# Mutating a nanobody against YurK

The target was the putative HTH-type transcriptional regulator YurK, from bacteria.

Target sequence: MLAPSMSKPHYLQLARQLTEGITQGRYPLGTLLPTELQLCELYGTSRHTVRAALNELQLLGLVSRRKNVGTRVTATQVRHGFQPTLA

Starting nanobody, numbered sequentially along the chain: QVQLVESGGGLVQAGDSLRLSCAASGRTDSISIMGWFRQAPGKERERVASIFSWSGGTDYADSVKGRFTISRDNAKRTLYLQMNTLKPEDTAVYYCAALLIGGNTYWGQGTQVTVSS

Computed backbone of the complex, before any changes:
Amino acid sequence: MLAPSMSKPHYLQLARQLTEGITQGRYPLGTLLPTELQLCELYGTSRHTVRAALNELQLLGLVSRRKNVGTRVTATQVRHGFQPTLA
Amino acid sequence: QVQLVESGGGLVQAGDSLRLSCAASGRTDSISIMGWFRQAPGKERERVASIFSWSGGTDYADSVKGRFTISRDNAKRTLYLQMNTLKPEDTAVYYCAALLIGGNTYWGQGTQVTVSS
């Protein structure tokens, strides 16, 4: 084991939970997700982990993130067959 | 908007179990994340466990993993914390918290848990 003990990769678990919240309608289109601070407090994790989770949602096409505004739901379905081809 | 009322605290001996309840009222269908927190005298409040309303997914502080279980009864609008194998270090005021969609976090008044050695 490395010393000190390395933290587990938490951000994917949080990202999965938030994705399910969006796709199941808990966070409707056009609404804001909880703030980074709220997620840190309620999920008990670092700001870095929360930001990584929110970035994952952005990569999936579910949200947009703006400094000083927050994270807004922009789609309620994960992109099927996403291709990172040049636009 | 949302009111949270904790119950089930008390004085127990090390090794005992307790089950805490948190009754939620008001706009409870807007709750997204709920959790249990605790604060011992002279210490900062710490998260104990969290649960997501839509999936039932949970997360626990390392200090309570394997001993505490968070659960929710949606029909009764009640959050639970089953605390097994209690230790004196678990002595604290336990708070229920709920985060509303697009809103603030709401907190209960707390319930005292005291574990004697």

All structures and binding outcomes here were computed from predicted complexes, not measured.

## Round 1: Gly35Pro

The binder's Gly35, in CDR1, only grazed target Leu42. Put simply, Gly35Pro was predicted to make the binder stick far less tightly. No reliable complex emerged. Proline restricts the backbone and removes its amide hydrogen, so it may have distorted the binder here.

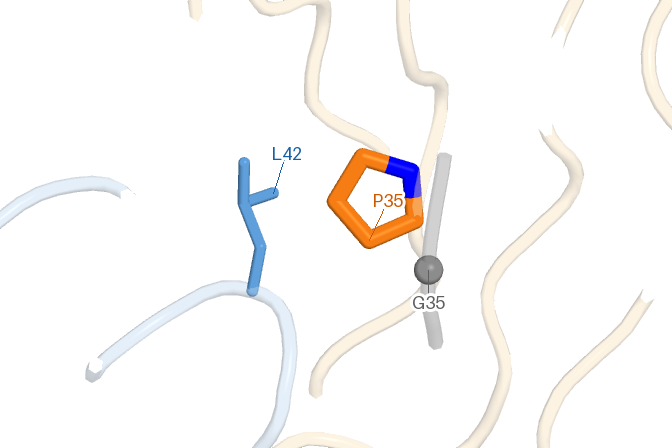
Gly35Pro beside target Leu42, with the old side chain gray, the new one orange and target residues blue. Here and below, any dashes link polar atoms that lie close in one sampled model; the discussion ignores those that don't recur across predictions.

## Round 2: Ile31Val

Ile31, also in CDR1, brushed target Arg26. The Ile31Val variant's predicted binding paralleled that of the working design, which was kept. Valine made the same faint contact, suggesting that isoleucine's extra carbon had contributed little.

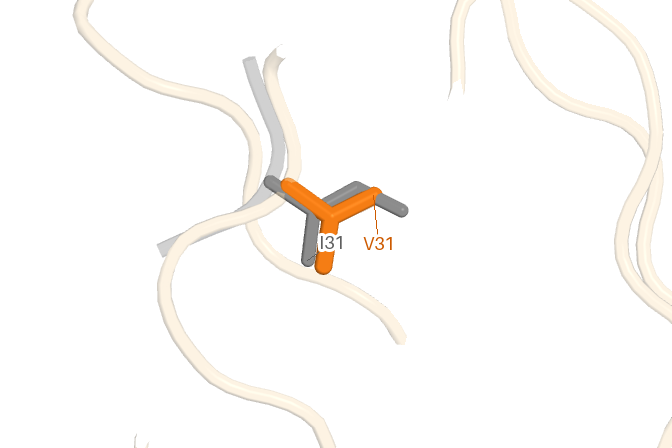
Ile31Val, with no target residue near enough to be drawn.

## Round 3: Asn104Val/Thr105Tyr

In CDR3, Asn104 lightly touched target Gln38, and Thr105 skimmed Gln38, Glu41 and Leu42. For the binder carrying Asn104Val/Thr105Tyr, predicted association was strongly disfavored. The variant found no convincing placement. Tyrosine may have crowded the target helix, or valine may have reshaped the loop.

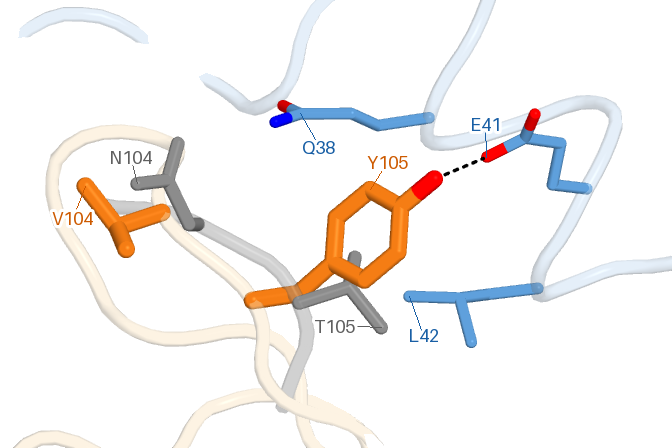
Asn104Val/Thr105Tyr with target Gln38, Glu41 and Leu42.

## Round 4: Trp54Asp/Gly103Thr

Trp54, in CDR2, lay against target Gln17, Glu20, Gly21, Arg26 and Tyr27 and hydrogen-bonded to the Gln17 backbone. The backbone of CDR3's Gly103 bonded to target Gln38. When the binder took on Trp54Asp/Gly103Thr, its modelled engagement was severely impaired, and its position became uncertain. Trading a broad indole for a small acid near target Glu20 was a plausible cause, though threonine could also have contributed.

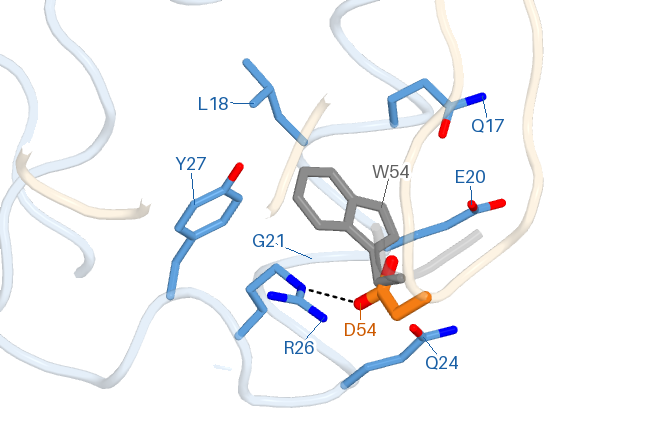
Trp54Asp among target Gln17, Glu20, Gly21, Arg26 and Tyr27.

## Round 5: Gly35Met/Ser55Gln

Gly35 sat at the fringe of target Leu42, while CDR2's Ser55 hydrogen-bonded to target Gln17. What Gly35Met/Ser55Gln did to predicted binding was reduce it sharply. No dependable pose remained. Both mutations lengthened small residues, so crowding at either site was possible.

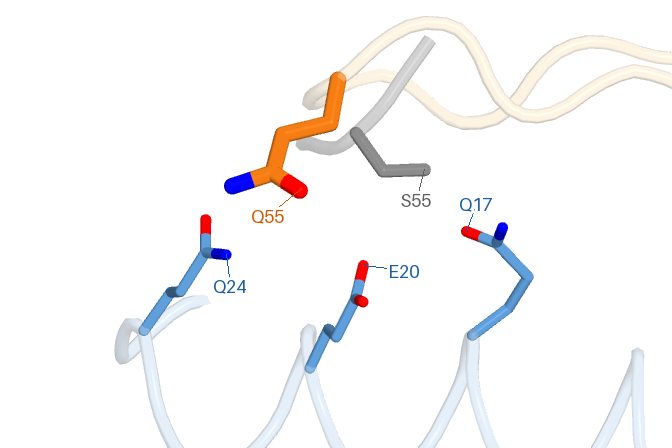
Ser55Gln laid onto the earlier design's pose, with target Gln17, Glu20 and Gln24.

## Round 6: Gly103His/Thr105Glu

Gly103 supplied a backbone bond to target Gln38, and Thr105 lay loosely beside Gln38, Glu41 and Leu42. In short, Gly103His/Thr105Glu was expected to loosen the binder's hold greatly. The complex could not be modelled with confidence. Histidine may have hindered the loop's approach, or glutamate may have repelled target Glu41.

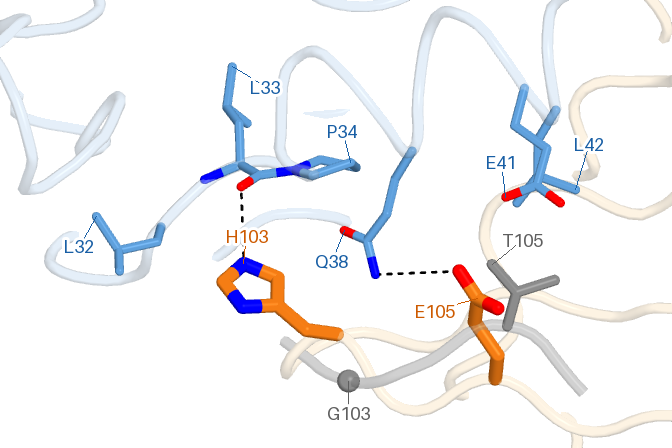
Gly103His/Thr105Glu with target Pro34, Gln38, Glu41 and Leu42.

## Round 7: Ser50Asp/Ile101Trp

Ser50, in CDR2, hydrogen-bonded to the backbone of target Leu42, and Ile101, in CDR3, rested on target Arg26 and Tyr27. The Ser50Asp/Ile101Trp variant's computed binding fell far short of the working design's, with no settled pose. Aspartate cannot ordinarily donate a hydrogen bond as serine does, and tryptophan needs more room than isoleucine. Either could have been responsible.

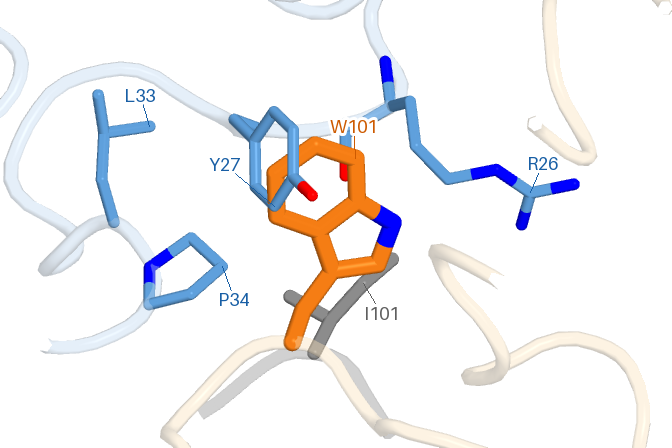
Ile101Trp laid onto the earlier design's pose, with target Arg26, Tyr27, Leu33 and Pro34.

## Round 8: Ser55Arg

Ser55's contact was its hydrogen bond to target Gln17. With Ser55Arg, predicted association was heavily disfavored. No credible arrangement was found, despite the chance of a salt bridge to target Glu20. The site probably suited a short polar group, and nearby target Arg16 might have repelled the added charge.

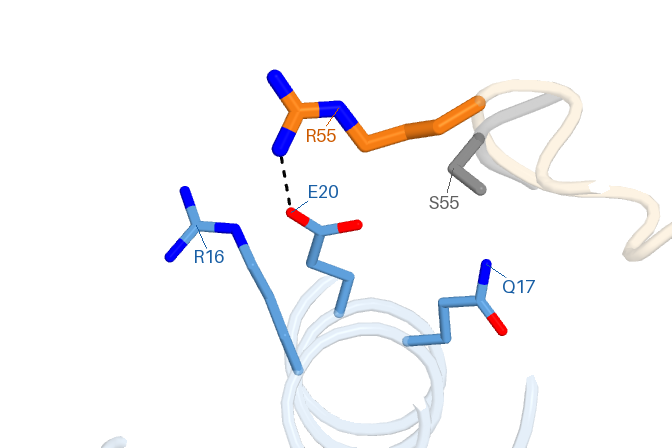
Ser55Arg with target Arg16, Gln17 and Glu20.

## Round 9: Trp54Pro/Ile101Ser

Trp54 covered the target from Gln17 to Tyr27, sharing Arg26 and Tyr27 with the binder's Ile101. Once the binder took on Trp54Pro/Ile101Ser, its predicted engagement was badly impaired. It lacked a well-defined position. Both mutations removed nonpolar surface from the same patch, and proline may also have bent CDR2, but their effects could not be separated.

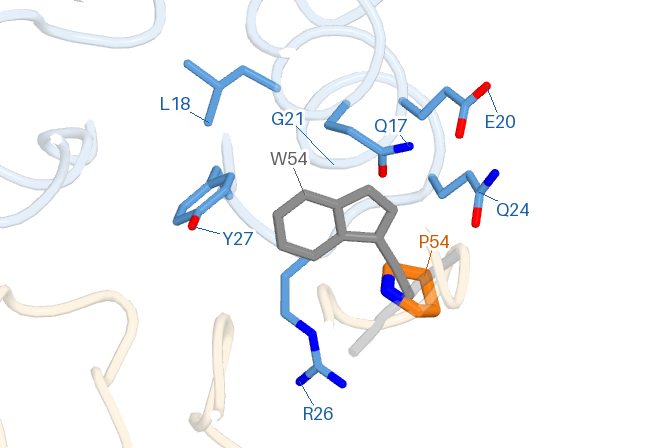
Trp54Pro laid onto the earlier design's pose, with target Gln17, Glu20, Gly21, Arg26 and Tyr27.

## Round 10: Phe52Leu

Phe52, in CDR2, nestled against target Leu14, Gln17 and Tyr43. The effect of Phe52Leu on computed binding was a steep reduction. No trustworthy complex resulted. Since leucine is also hydrophobic, the ring's size and flat shape probably mattered.

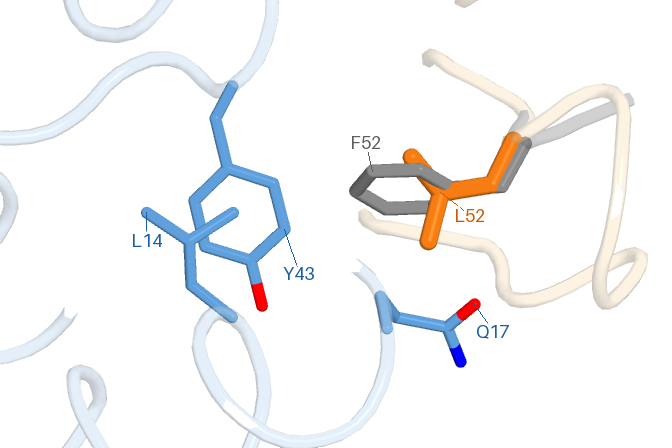
Phe52Leu laid onto the earlier design's pose, with target Leu14, Gln17 and Tyr43.

## Round 11: Ser55Gln

Ser55, the partner of target Gln17, now became glutamine alone. Put simply, Ser55Gln was predicted to make the binder stick less tightly. Glutamine only brushed target Gln17 and Glu20, apparently too long to reproduce serine's bond. The binder's Asp29 also lost its backbone bond to target Arg26, although framework Arg47 gained packing against target Leu42. The loss was milder than in round 5, implying that Gly35Met had added harm there.

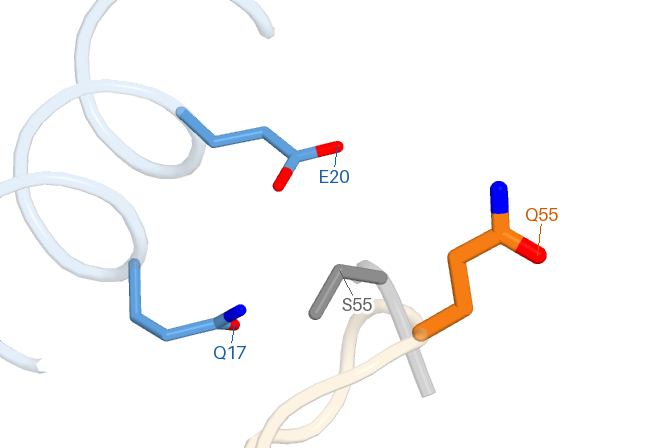
Ser55Gln with target Gln17 and Glu20.

## Round 12: Ser53Trp/Gly103Ser

Ser53, in CDR2, hydrogen-bonded to target Arg26, and Gly103's backbone to target Gln38. The Ser53Trp/Gly103Ser variant's predicted binding roughly matched the working design's, and it was not adopted. Ser103 kept the backbone bond, while Trp53 made no consistent contact. The binder's Asp29, Ser32 and Trp54 lost their hydrogen bonds, but its Arg47 and Phe52 gained packing against target Leu42 and Leu18, respectively. These changes may have offset one another.

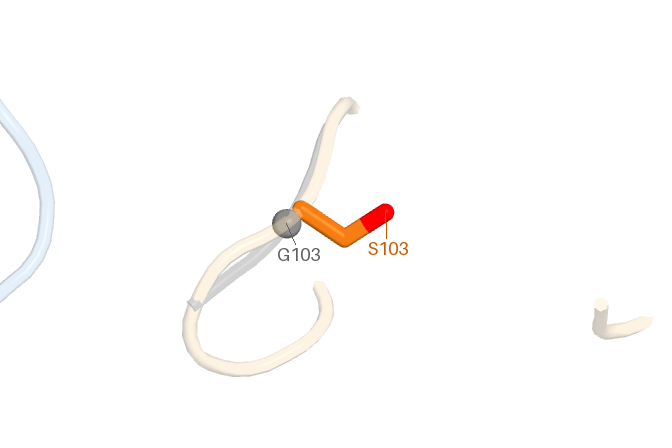
Gly103Ser, with no target residue near enough to be drawn.

## Round 13: Thr105Arg

Thr105 made only glancing contact with target Gln38, Glu41 and Leu42. For the binder carrying Thr105Arg, modelled association was much less favorable, and no reliable pose appeared. Neighboring target Glu41 evidently did not make a positive charge worthwhile. Every variant with a larger residue here had fared poorly, hinting at limited room, though only this one isolated the position.

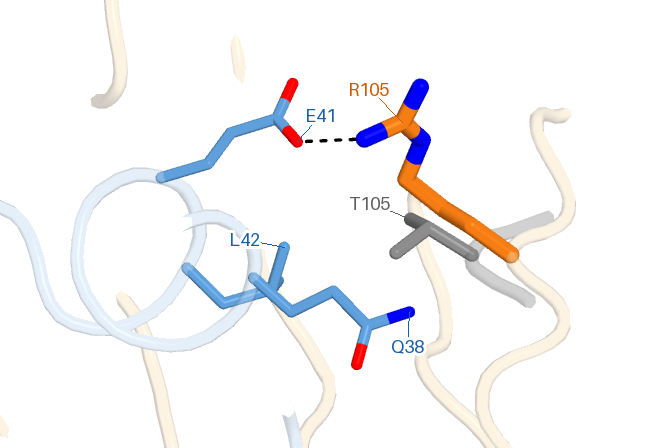
Thr105Arg with target Gln38, Glu41 and Leu42.

## Round 14: Ser53Thr

Ser53 offered its hydroxyl to target Arg26. When the binder took on Ser53Thr, its predicted engagement was enhanced, and this became the working design. Threonine lost the hydrogen bond and scarcely touched Arg26, so the contacts did not explain the gain. Its branched side chain may have steadied CDR2.

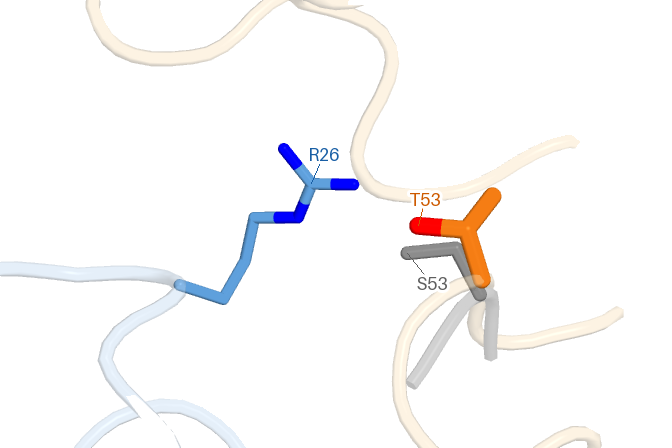
Ser53Thr beside target Arg26.

## Round 15: Ile31Leu/Phe52Tyr

Ile31 grazed target Arg26, while Phe52 fitted against target Leu14, Gln17 and Tyr43. What Ile31Leu/Phe52Tyr did to expected binding, relative to the Thr53 working design, was lower it drastically. No convincing complex formed in the model. Given the sensitivity seen in round 10, an added hydroxyl in a snug site was the likelier cause, but Leu31 was not tested alone.

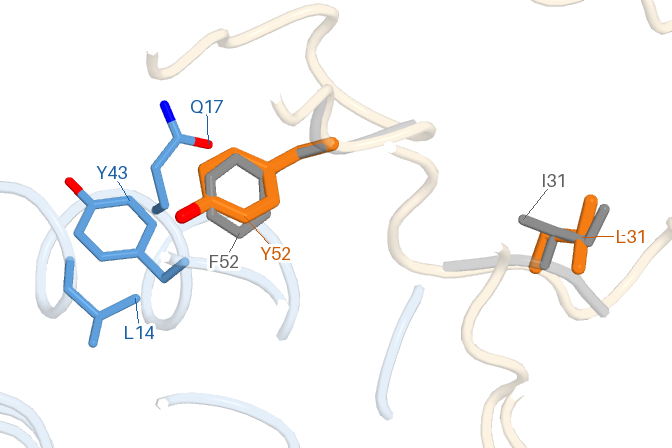
Phe52Tyr/Ile31Leu laid onto the earlier design's pose, with target Leu14, Gln17 and Tyr43.

## Round 16: Ser32His

Ser32, in CDR1, hydrogen-bonded to target Tyr27. In plain terms, Ser32His was predicted to make the binder hold on far less tightly. Histidine leaned against Tyr27 without forming the bond. Ring packing apparently could not replace a small, well-placed hydroxyl.

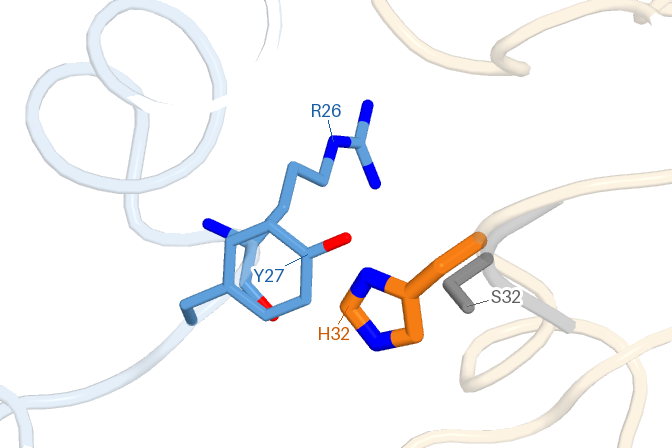
Ser32His with target Arg26 and Tyr27.

## Round 17: Ile31Asp/Asp59Val

Ile31 lay at the edge of target Arg26, and CDR2's Asp59 packed against target Tyr43. The Ile31Asp/Asp59Val variant's predicted binding surpassed the working design's, and both mutations were carried forward alongside Thr53. Asp31 formed a backbone hydrogen bond to Arg26, and Val59 kept the Tyr43 contact. An acid near arginine and a nonpolar group against a ring both made chemical sense, but neither could be credited alone.

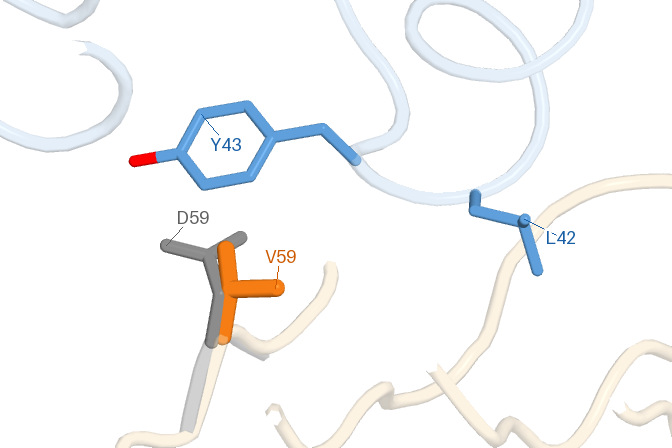
Asp59Val with target Leu42 and Tyr43.

## Round 18: Trp54Val

Trp54 still spanned target Gln17, Glu20, Gly21, Arg26 and Tyr27, bonding to the Gln17 backbone. With Trp54Val, computed association was strongly disfavored, and the working design stood. The variant had no secure placement. Like aspartate and proline, valine lacked the indole's breadth and side-chain hydrogen-bond donor, and this single mutation suggested that such a loss was damaging by itself.

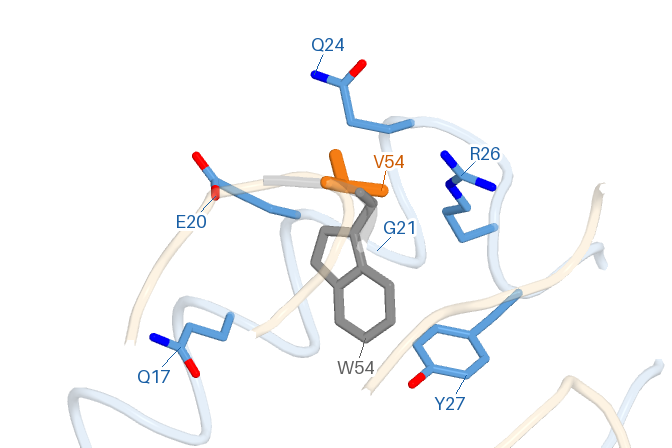
Trp54Val among target Gln17, Glu20, Gly21, Arg26 and Tyr27.

## What YurK wants from a binder

The best design carried Ile31Asp/Ser53Thr/Asp59Val. Its predicted binding was far better than the starting nanobody's, although the modelled interface was only moderately confident.

Final sequence: QVQLVESGGGLVQAGDSLRLSCAASGRTDSDSIMGWFRQAPGKERERVASIFTWSGGTVYADSVKGRFTISRDNAKRTLYLQMNTLKPEDTAVYYCAALLIGGNTYWGQGTQVTVSS

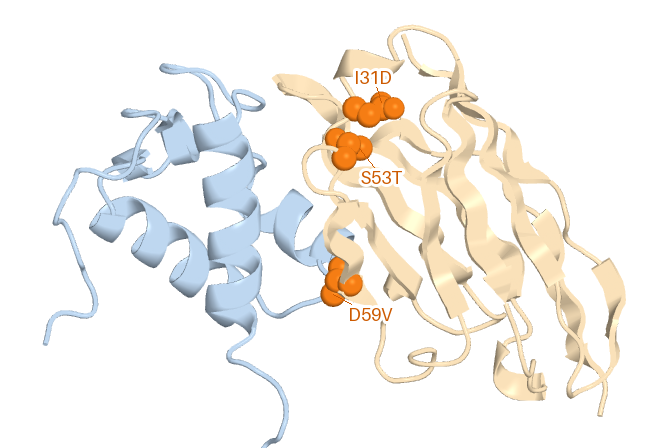
The whole final complex, with the target pale blue, the binder pale orange and side chains differing from the start as orange spheres.

The predictions favored keeping the aromatic pair in CDR2: Trp54 across the target surface from Gln17 to Tyr27, and Phe52 against target Leu14, Gln17 and Tyr43. They also favored the binder's Ser32 and Ser55, whose short hydroxyls reached target Tyr27 and Gln17, and threonine at binder position 53. Asp31 near target Arg26 and Val59 on target Tyr43 were favored as a pair.

Around the target's Gln38 to Tyr43 helix, the modelled binder used Ile33, Phe37, Leu99 and Trp107 for nonpolar packing, and Arg47, Ser50 and the Gly103 backbone for hydrogen bonds. Ile101 packed on target Arg26 and Tyr27, and Asp29's backbone bonded to Arg26. None of these was mutated alone, so their individual importance remained uncertain.

The predictions argued against shrinking either aromatic, lengthening Ser32 or Ser55, or putting proline or bulk at binder positions 35 and 105, where even faint contact did not mean freedom to mutate.